User: The target is a bacterial DUF2442 domain-containing protein.

Target sequence: MIPRIKSVKPLEKYMLHVTFDDGRDCLYDVGEDIENIKGYEDLKIIHGLFEQVQLDESRTCVFWNDFIDLPSDAIYEYGKGKAESYE

Starting nanobody, numbered sequentially: QVQLQESGGGLVQAGGSLRLSCAASGRSFRFYQMGWFRKAPGKEREFVAAILSSGGSTYYADSVKGRFAFSRDNAKNTVYLQMNSLKPEDTAVYYCVAQFGERRRIVDENPNGYWGQGTQVTVSS

Predicted starting complex, target first:
Amino acid sequence: MIPRIKSVKPLEKYMLHVTFDDGRDCLYDVGEDIENIKGYEDLKIIHGLFEQVQLDESRTCVFWNDFIDLPSDAIYEYGKGKAESYE
Amino acid sequence: QVQLQESGGGLVQAGGSLRLSCAASGRSFRFYQMGWFRKAPGKEREFVAAILSSGGSTYYADSVKGRFAFSRDNAKNTVYLQMNSLKPEDTAVYYCVAQFGERRRIVDENPNGYWGQGTQVTVSS
Repeated sequence: MIPRIKSVKPLEKYMLHVTFDDGRDCLYDVGEDIENIKGYEDLKIIHGLFEQVQLDESRTCVFWNDFIDLPSDAIYEYGKGKAESYE
Repeated sequence: QVQLQESGGGLVQAGGSLRLSCAASGRSFRFYQMGWFRKAPGKEREFVAAILSSGGSTYYADSVKGRFAFSRDNAKNTVYLQMNSLKPEDTAVYYCVAQFGERRRIVDENPNGYWGQGTQVTVSS
């Protein structure tokens, strides 16, 4: 089952605050994706791009342009709650 | 970084079958679209098949639809292309491709995709 995103908000240091329809609330570190996914360095290089994150109509991914997106189940699986962020 | 290794190519008579494998190394394999392209002498590289990261939906070029079946095993970081009813015109080097994300379909080619080195498939009459 693909989790549906309720909201996404860009934060400082390439973090996203993401909430899901099932009530999960997490912080996701896009900085790791910038370092590890080919082409995602543009989020850092292109001024203002990171802050333009959008939620797609199906609410199953977030995207910045046609080449840079993150699926909701990756965010759900690898995102951290407040308590998980300090473990 | 993703590294891809194709295997399973070879020589087969027309009407025969082959199963190609592509093993991926690297993290987060299950979130990559995977695809196959092929290059025959004197022709441009062409799309063959893709399988999505989420849900495992597949897409095929019209020339192989109904004959080829694409599948993935995320636990083994591996995808398979079952090729049945092979024809001489299927002769080509087959390349595995990995592309993160799901908004841009792999058939539209993405300069950010990772490519394997290819495996030769030869179909004799």

Advisor: Every structure and effect described here is computed, not measured.

User: As a first step, would changing the binder's phenylalanine 31 to leucine and glutamate 102 to glycine disrupt binding?

Advisor: Yes, predicted binding is severely disrupted. In CDR1, Phe31 rests against the target's Pro71, Asp73, Ala74 and Tyr78, while in CDR3, Glu102 makes a backbone hydrogen bond to target Asp69. The variant has no reliable docking position. A smaller side chain at 31 or a floppier loop at 102 could be responsible.

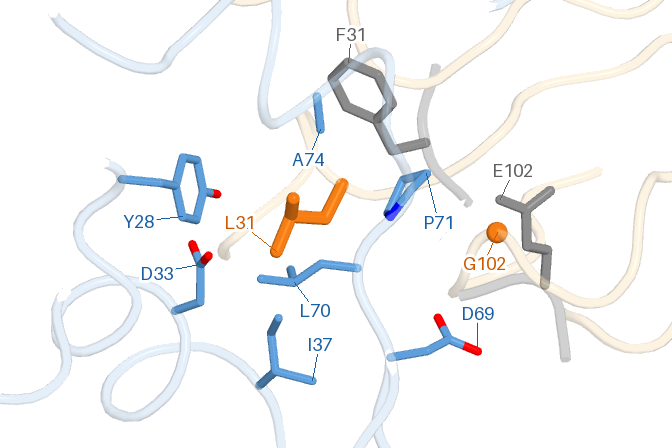
Phenylalanine 31 to leucine and glutamate 102 to glycine near target Asp69, Pro71 and Ala74, with old side chains gray, new ones orange and target residues blue. In every panel, a dashed line is a polar contact in that particular model; only those that persist from model to model count as bonds in the text.

User: Where does glutamate 102 to lysine stand relative to the parent sequence, the best design so far?

Advisor: Ahead, in the predictions. Glu102 puts a negative charge beside the target's negative Asp69. Lys102 keeps the backbone bond, probably relieves that repulsion, hydrogen-bonds to target Thr60 and lies along Cys61 and Pro71. Elsewhere, binder Tyr114 gains a bond to target Asn36's backbone, and Phe31 loses touch with Pro71. Lys102 joins the parent sequence.

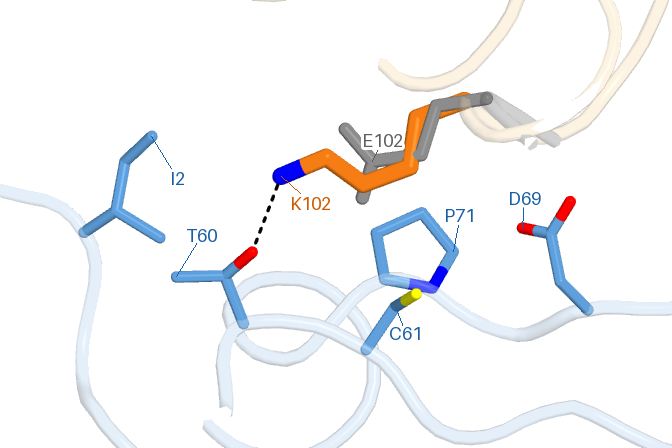
Glutamate 102 to lysine, with target Thr60, Cys61, Asp69 and Pro71.

User: Does arginine 103 to phenylalanine, in CDR3, make a tighter or looser binder?

Advisor: Much looser, as modelled. Arg103 forms a salt bridge with target Asp56, lies against Cys61, Phe63 and Asp69, and bonds to Asp69 through its backbone. Phenylalanine offers neither the charge nor the flexible reach, which may be why no convincing complex emerges.

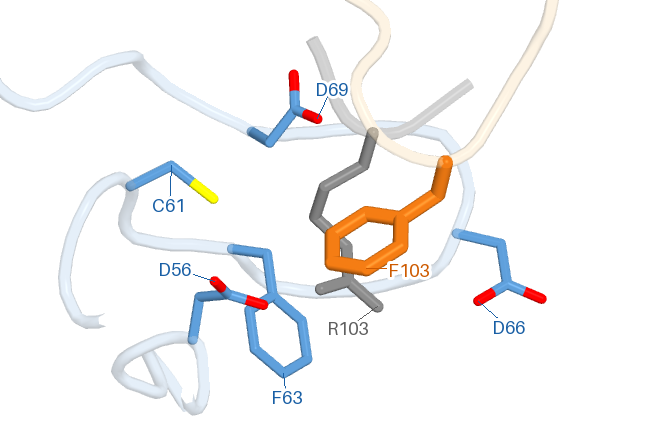
Arginine 103 to phenylalanine, with target Asp56, Cys61, Phe63 and Asp69.

User: Is changing both lysine 102 and arginine 104 to leucine enhancing, neutral or detrimental?

Advisor: Detrimental to predicted affinity. Leu102 keeps the packing and backbone bond, but its side chain cannot hydrogen-bond to target Thr60. Arg104, also in CDR3, leans on target Phe67, whereas Leu104 makes no lasting contact. A new salt bridge from binder Arg30 to target Asp73 evidently fails to compensate.

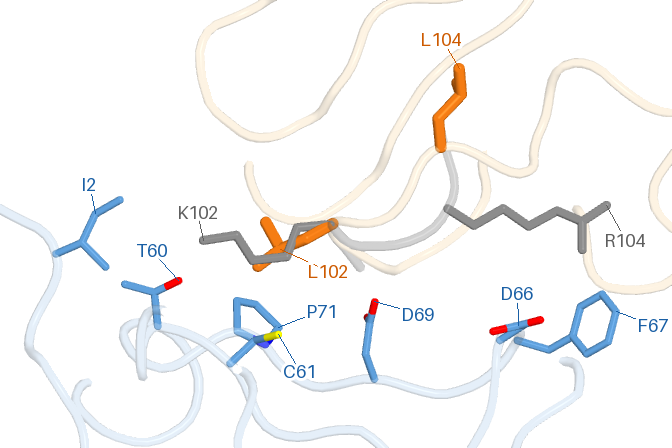
Lysine 102 and arginine 104 to leucine, with target Thr60, Cys61 and Phe67.

User: Does binding get worse or better with phenylalanine 31 to leucine plus phenylalanine 100 to tyrosine?

Advisor: Far worse, the predictions say. Phe100 in CDR3 nestles among the target's Ile37, Tyr40, Leu70 and Pro71, and Phe31 covers the neighboring helix. With both replaced, the binder finds no dependable placement. Leu31 has now appeared in both this loss and an earlier one, though never alone.

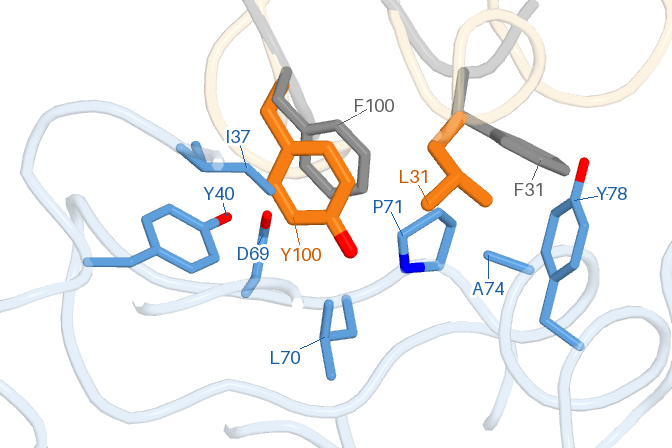
Phenylalanine 31 to leucine and phenylalanine 100 to tyrosine, with target Ile37, Tyr40, Pro71 and Tyr78.

User: Assess whether glycine 101 to arginine damages binding.

Advisor: It does; predicted binding suffers badly. Gly101 only grazes target Asp69, yet with arginine there the complex becomes uncertain. This stretch of CDR3 may have no room for a side chain, or may need a backbone shape that glycine adopts easily.

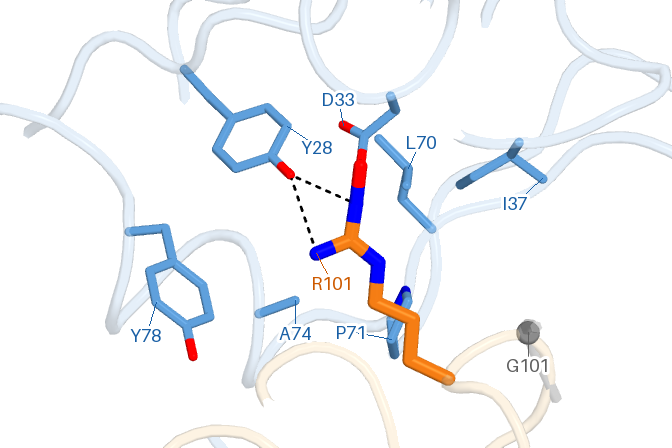
Glycine 101 to arginine, with target Ile37, Leu70 and Pro71.

User: Would serine 54 to glycine with asparagine 112 to glutamate disrupt binding?

Advisor: Yes, a large loss is predicted, with no trustworthy binding mode. Ser54 in CDR2 has no regular contact with the target, and Asn112 in CDR3 just brushes its Lys38 and Phe67. Such light contacts don't explain the result.

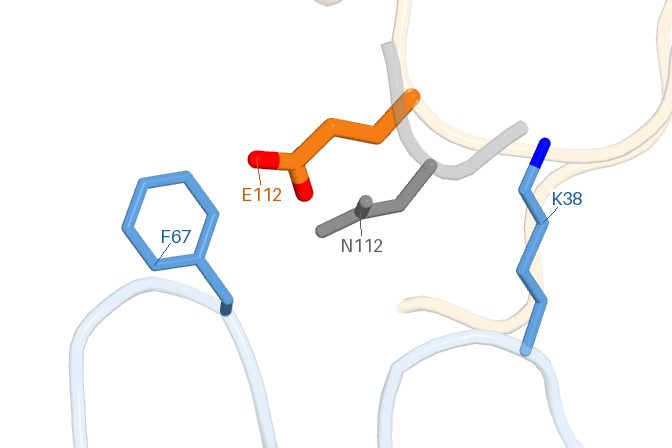
Asparagine 112 to glutamate, overlaid on the parent's pose near target Lys38 and Phe67.

User: Where does arginine 30 to tyrosine with tyrosine 114 to phenylalanine stand?

Advisor: Far behind the parent sequence, as computed. In CDR1, Arg30's salt bridge to target Glu77 gives way to a glancing contact with Asp73. In CDR3, Tyr114 lies on target Lys38 and hydrogen-bonds to the backbone of Asn36 and Lys38; Phe114, lacking the hydroxyl, merely rests on Asn36 and Ile37. Binder Arg27 gains bonds to target Tyr28, Glu32 and Asp33, apparently too little to offset the losses.

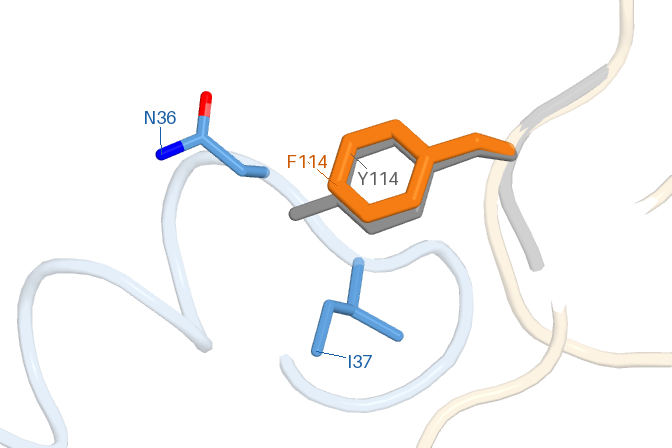
Tyrosine 114 to phenylalanine near target Asn36 and Ile37, with the parent overlaid on the variant's pose.

User: Is the binder tighter or looser with phenylalanine 100 and asparagine 112 both changed to tyrosine?

Advisor: Tighter, by prediction. Tyr100 occupies the same hydrophobic patch as Phe100. The broad ring of Tyr112 settles against target Lys38 and Gly39, where asparagine made only faint contact, and binder Asn110 now meets target Phe67. Neither change is isolated, but Tyr100 can evidently fit, casting more suspicion on Leu31 earlier. Both tyrosines enter the parent sequence.

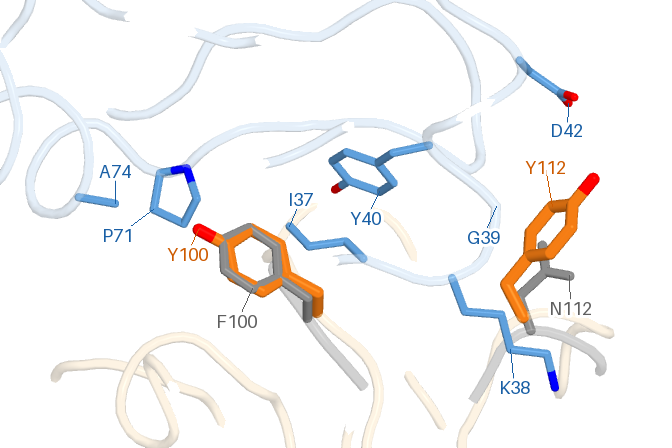
Phenylalanine 100 and asparagine 112 to tyrosine, with target Ile37, Lys38, Gly39 and Tyr40.

User: How would you classify tyrosine 100 to phenylalanine with glycine 113 to leucine?

Advisor: Strongly detrimental in the predictions. Tyr100 fills its patch and Gly113, in CDR3, makes a backbone hydrogen bond to target Lys38, but the variant cannot be placed with confidence. Phenylalanine fits at 100 in earlier designs, so Leu113 or the combination may be the trouble.

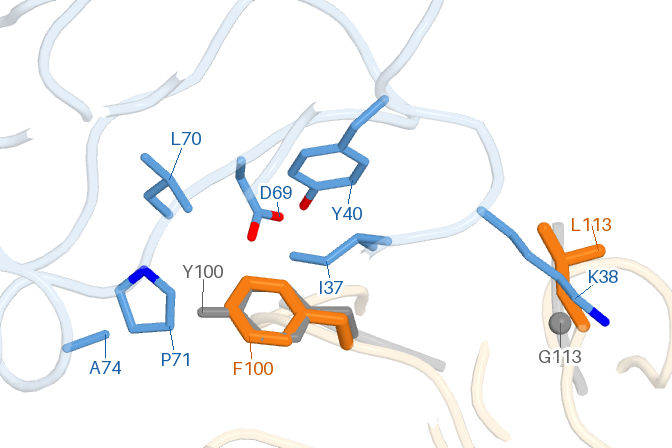
Tyrosine 100 to phenylalanine and glycine 113 to leucine, with target Ile37, Lys38 and Tyr40.

User: Do glycine 101 to aspartate and tyrosine 114 to glutamine make binding worse or better?

Advisor: Much worse is the expectation, and no clear arrangement emerges. Gly101 skims target Asp69 and Pro71, so aspartate could bring both crowding and charge repulsion. The step also removes Tyr114, which lies on target Lys38 and bonds to its backbone, so the cause stays ambiguous.

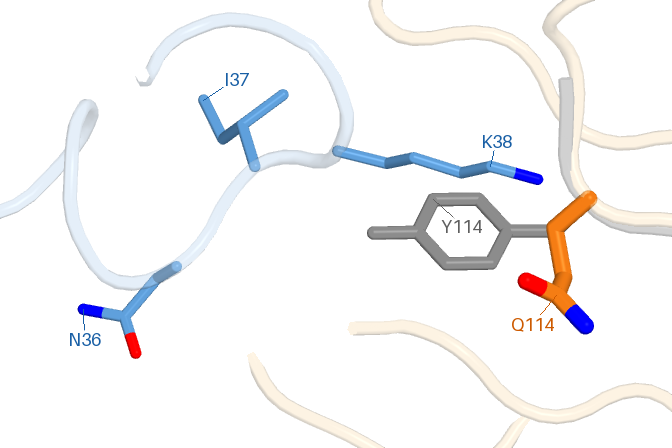
Tyrosine 114 to glutamine, overlaid on the parent's pose near target Asn36, Ile37 and Lys38.

User: Assess whether glycine 113 to leucine alone damages binding.

Advisor: It does; modelled binding suffers. Leu113 keeps the backbone bond to target Lys38 and adds packing there. However, binder Tyr112 loses Lys38, Asn110 loses target Phe67, and Lys102 loses its bond to target Thr60. The added bulk seems to shift the rest of this loop.

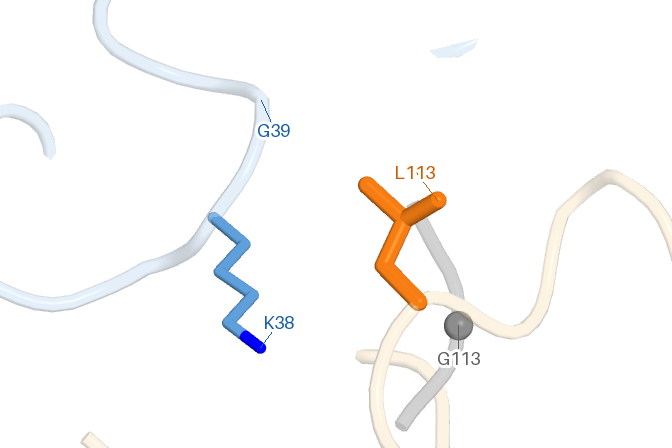
Glycine 113 to leucine, with target Lys38 and Gly39.

User: Would arginine 30 to glycine with glycine 113 to threonine disrupt binding?

Advisor: Yes, predicted binding drops sharply, leaving no credible complex. Gly30 cannot supply arginine's salt bridge to target Glu77, and branched threonine may strain the backbone that bonds to target Lys38. Either could contribute.

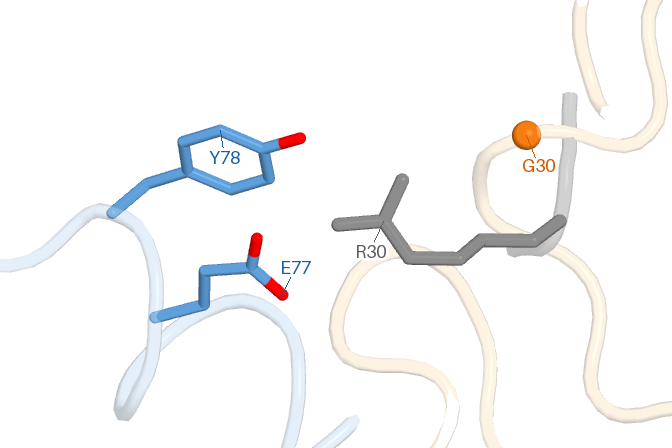
Arginine 30 to glycine, with target Glu77 and Tyr78.

User: Where does glycine 101 to asparagine with arginine 103 to tyrosine stand?

Advisor: Far behind in predicted binding, with its position on the target unresolved. It adds a side chain at 101, close to target Asp69, and removes the charge that pairs with target Asp56. Both echo earlier single changes that fare badly.

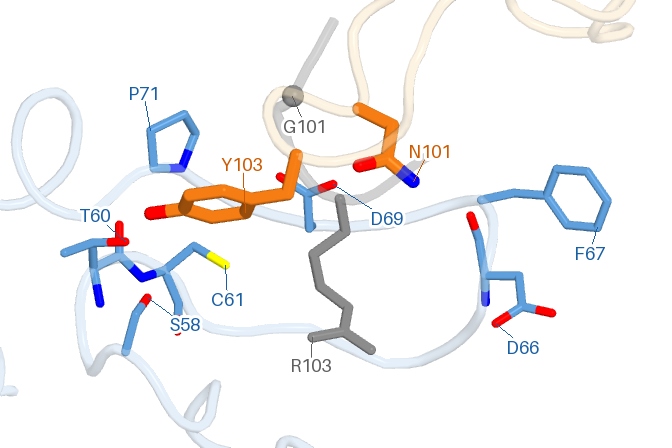
Glycine 101 to asparagine and arginine 103 to tyrosine, overlaid on the parent's pose near target Cys61, Asp69 and Pro71.

User: Does lysine 102 to glutamine give a tighter or looser binder?

Advisor: Looser, as computed. Gln102 keeps the backbone bond to target Asp69 and the packing on Pro71, and still reaches Thr60, now at its backbone. With contacts so similar, lysine's advantage plausibly comes from its positive charge near an acidic surface.

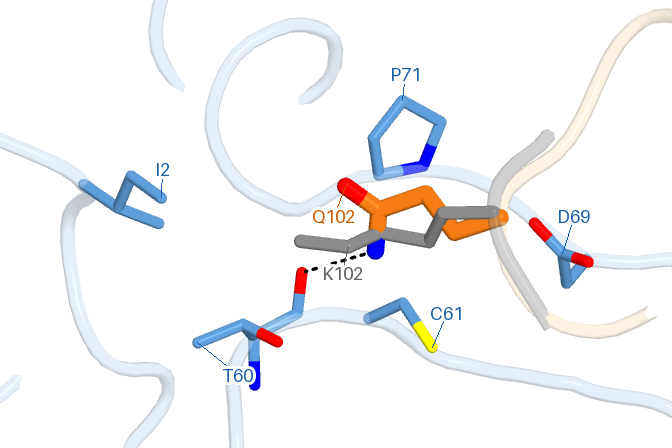
Lysine 102 to glutamine, with target Thr60, Asp69 and Pro71.

User: Is tyrosine 100 to leucine enhancing, neutral or detrimental?

Advisor: Highly detrimental to predicted affinity; the binder no longer docks convincingly. Both tyrosine and phenylalanine can span the target's Ile37, Tyr40, Leu70 and Pro71. Leucine is hydrophobic too, so the patch probably needs the size and flat face of a ring.

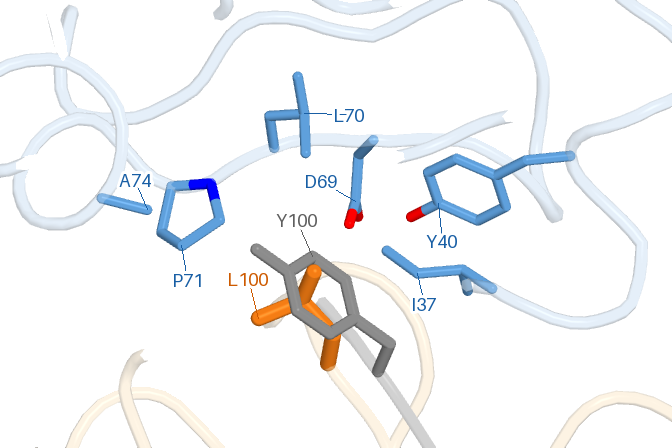
Tyrosine 100 to leucine, with target Ile37, Tyr40, Leu70 and Pro71.

User: Does binding get worse or better with glycine 113 to leucine plus tyrosine 114 to aspartate?

Advisor: Far better, the predictions say, and both changes are kept. Leu113 retains the backbone bond to target Lys38. Asp114 gives up tyrosine's hydrogen bond but still lies against Lys38. Binder Tyr112 leaves Lys38 and hydrogen-bonds to target Asp42, while binder Gln1 gains contact with Lys38 and Arg104 with target Asp66.

Since Leu113 alone is unfavorable, Asp114 makes the difference alongside it, though aspartate is untested alone. Its smaller size may let the loop resettle, and its charge may suit Lys38, although no salt bridge appears.

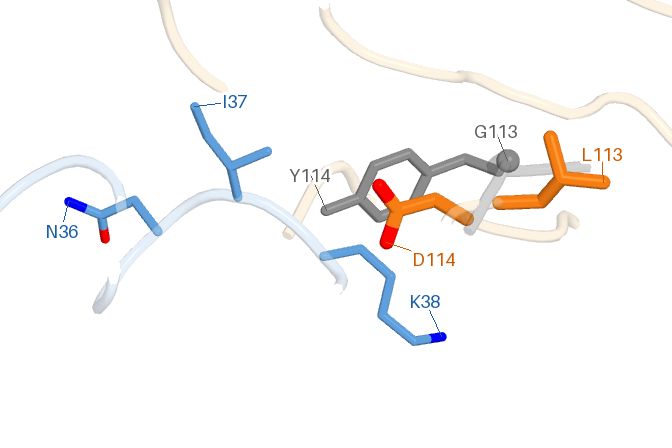
Glycine 113 to leucine and tyrosine 114 to aspartate, with target Asn36, Ile37 and Lys38.

User: Which design is best overall?

Advisor: That one, carrying Tyr100, Lys102, Tyr112, Leu113 and Asp114. Its interface is confidently modelled, and its predicted binding far exceeds the starting design's.

Final sequence: QVQLQESGGGLVQAGGSLRLSCAASGRSFRFYQMGWFRKAPGKEREFVAAILSSGGSTYYADSVKGRFAFSRDNAKNTVYLQMNSLKPEDTAVYYCVAQYGKRRRIVDENPYLDWGQGTQVTVSS

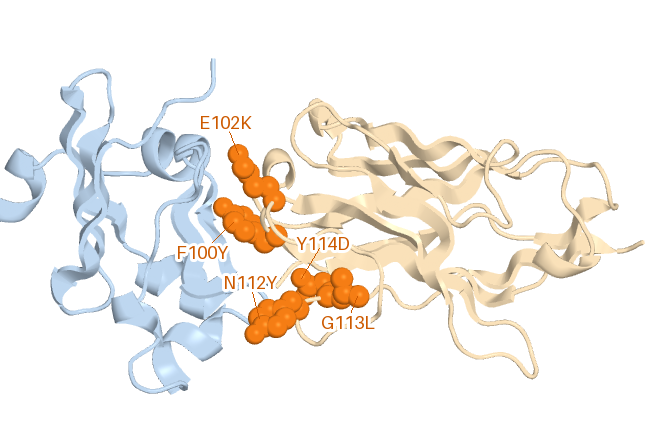
The final complex, with the target pale blue, the binder pale orange and side chains that differ from the start as orange spheres.

User: What does this target want from a binder?

Advisor: The predictions favor an aromatic ring at binder position 100, over the target's Ile37, Tyr40, Leu70 and Pro71, followed by glycine at 101. They favor long, positive side chains at 102 and 103, whose backbones bond to target Asp69. On less direct evidence, they favor keeping Phe31 against target Ala74 and Tyr78, Arg30 paired with target Glu77, and Arg104 on target Phe67. Around the target's Lys38 loop, they favor Tyr112 and the pairing of Leu113 with Asp114.

They argue against a side chain at 101, an acidic or neutral replacement for Lys102, a ring at 103, leucine at 100 and probably 31, and bulk at 113 while Tyr114 remains.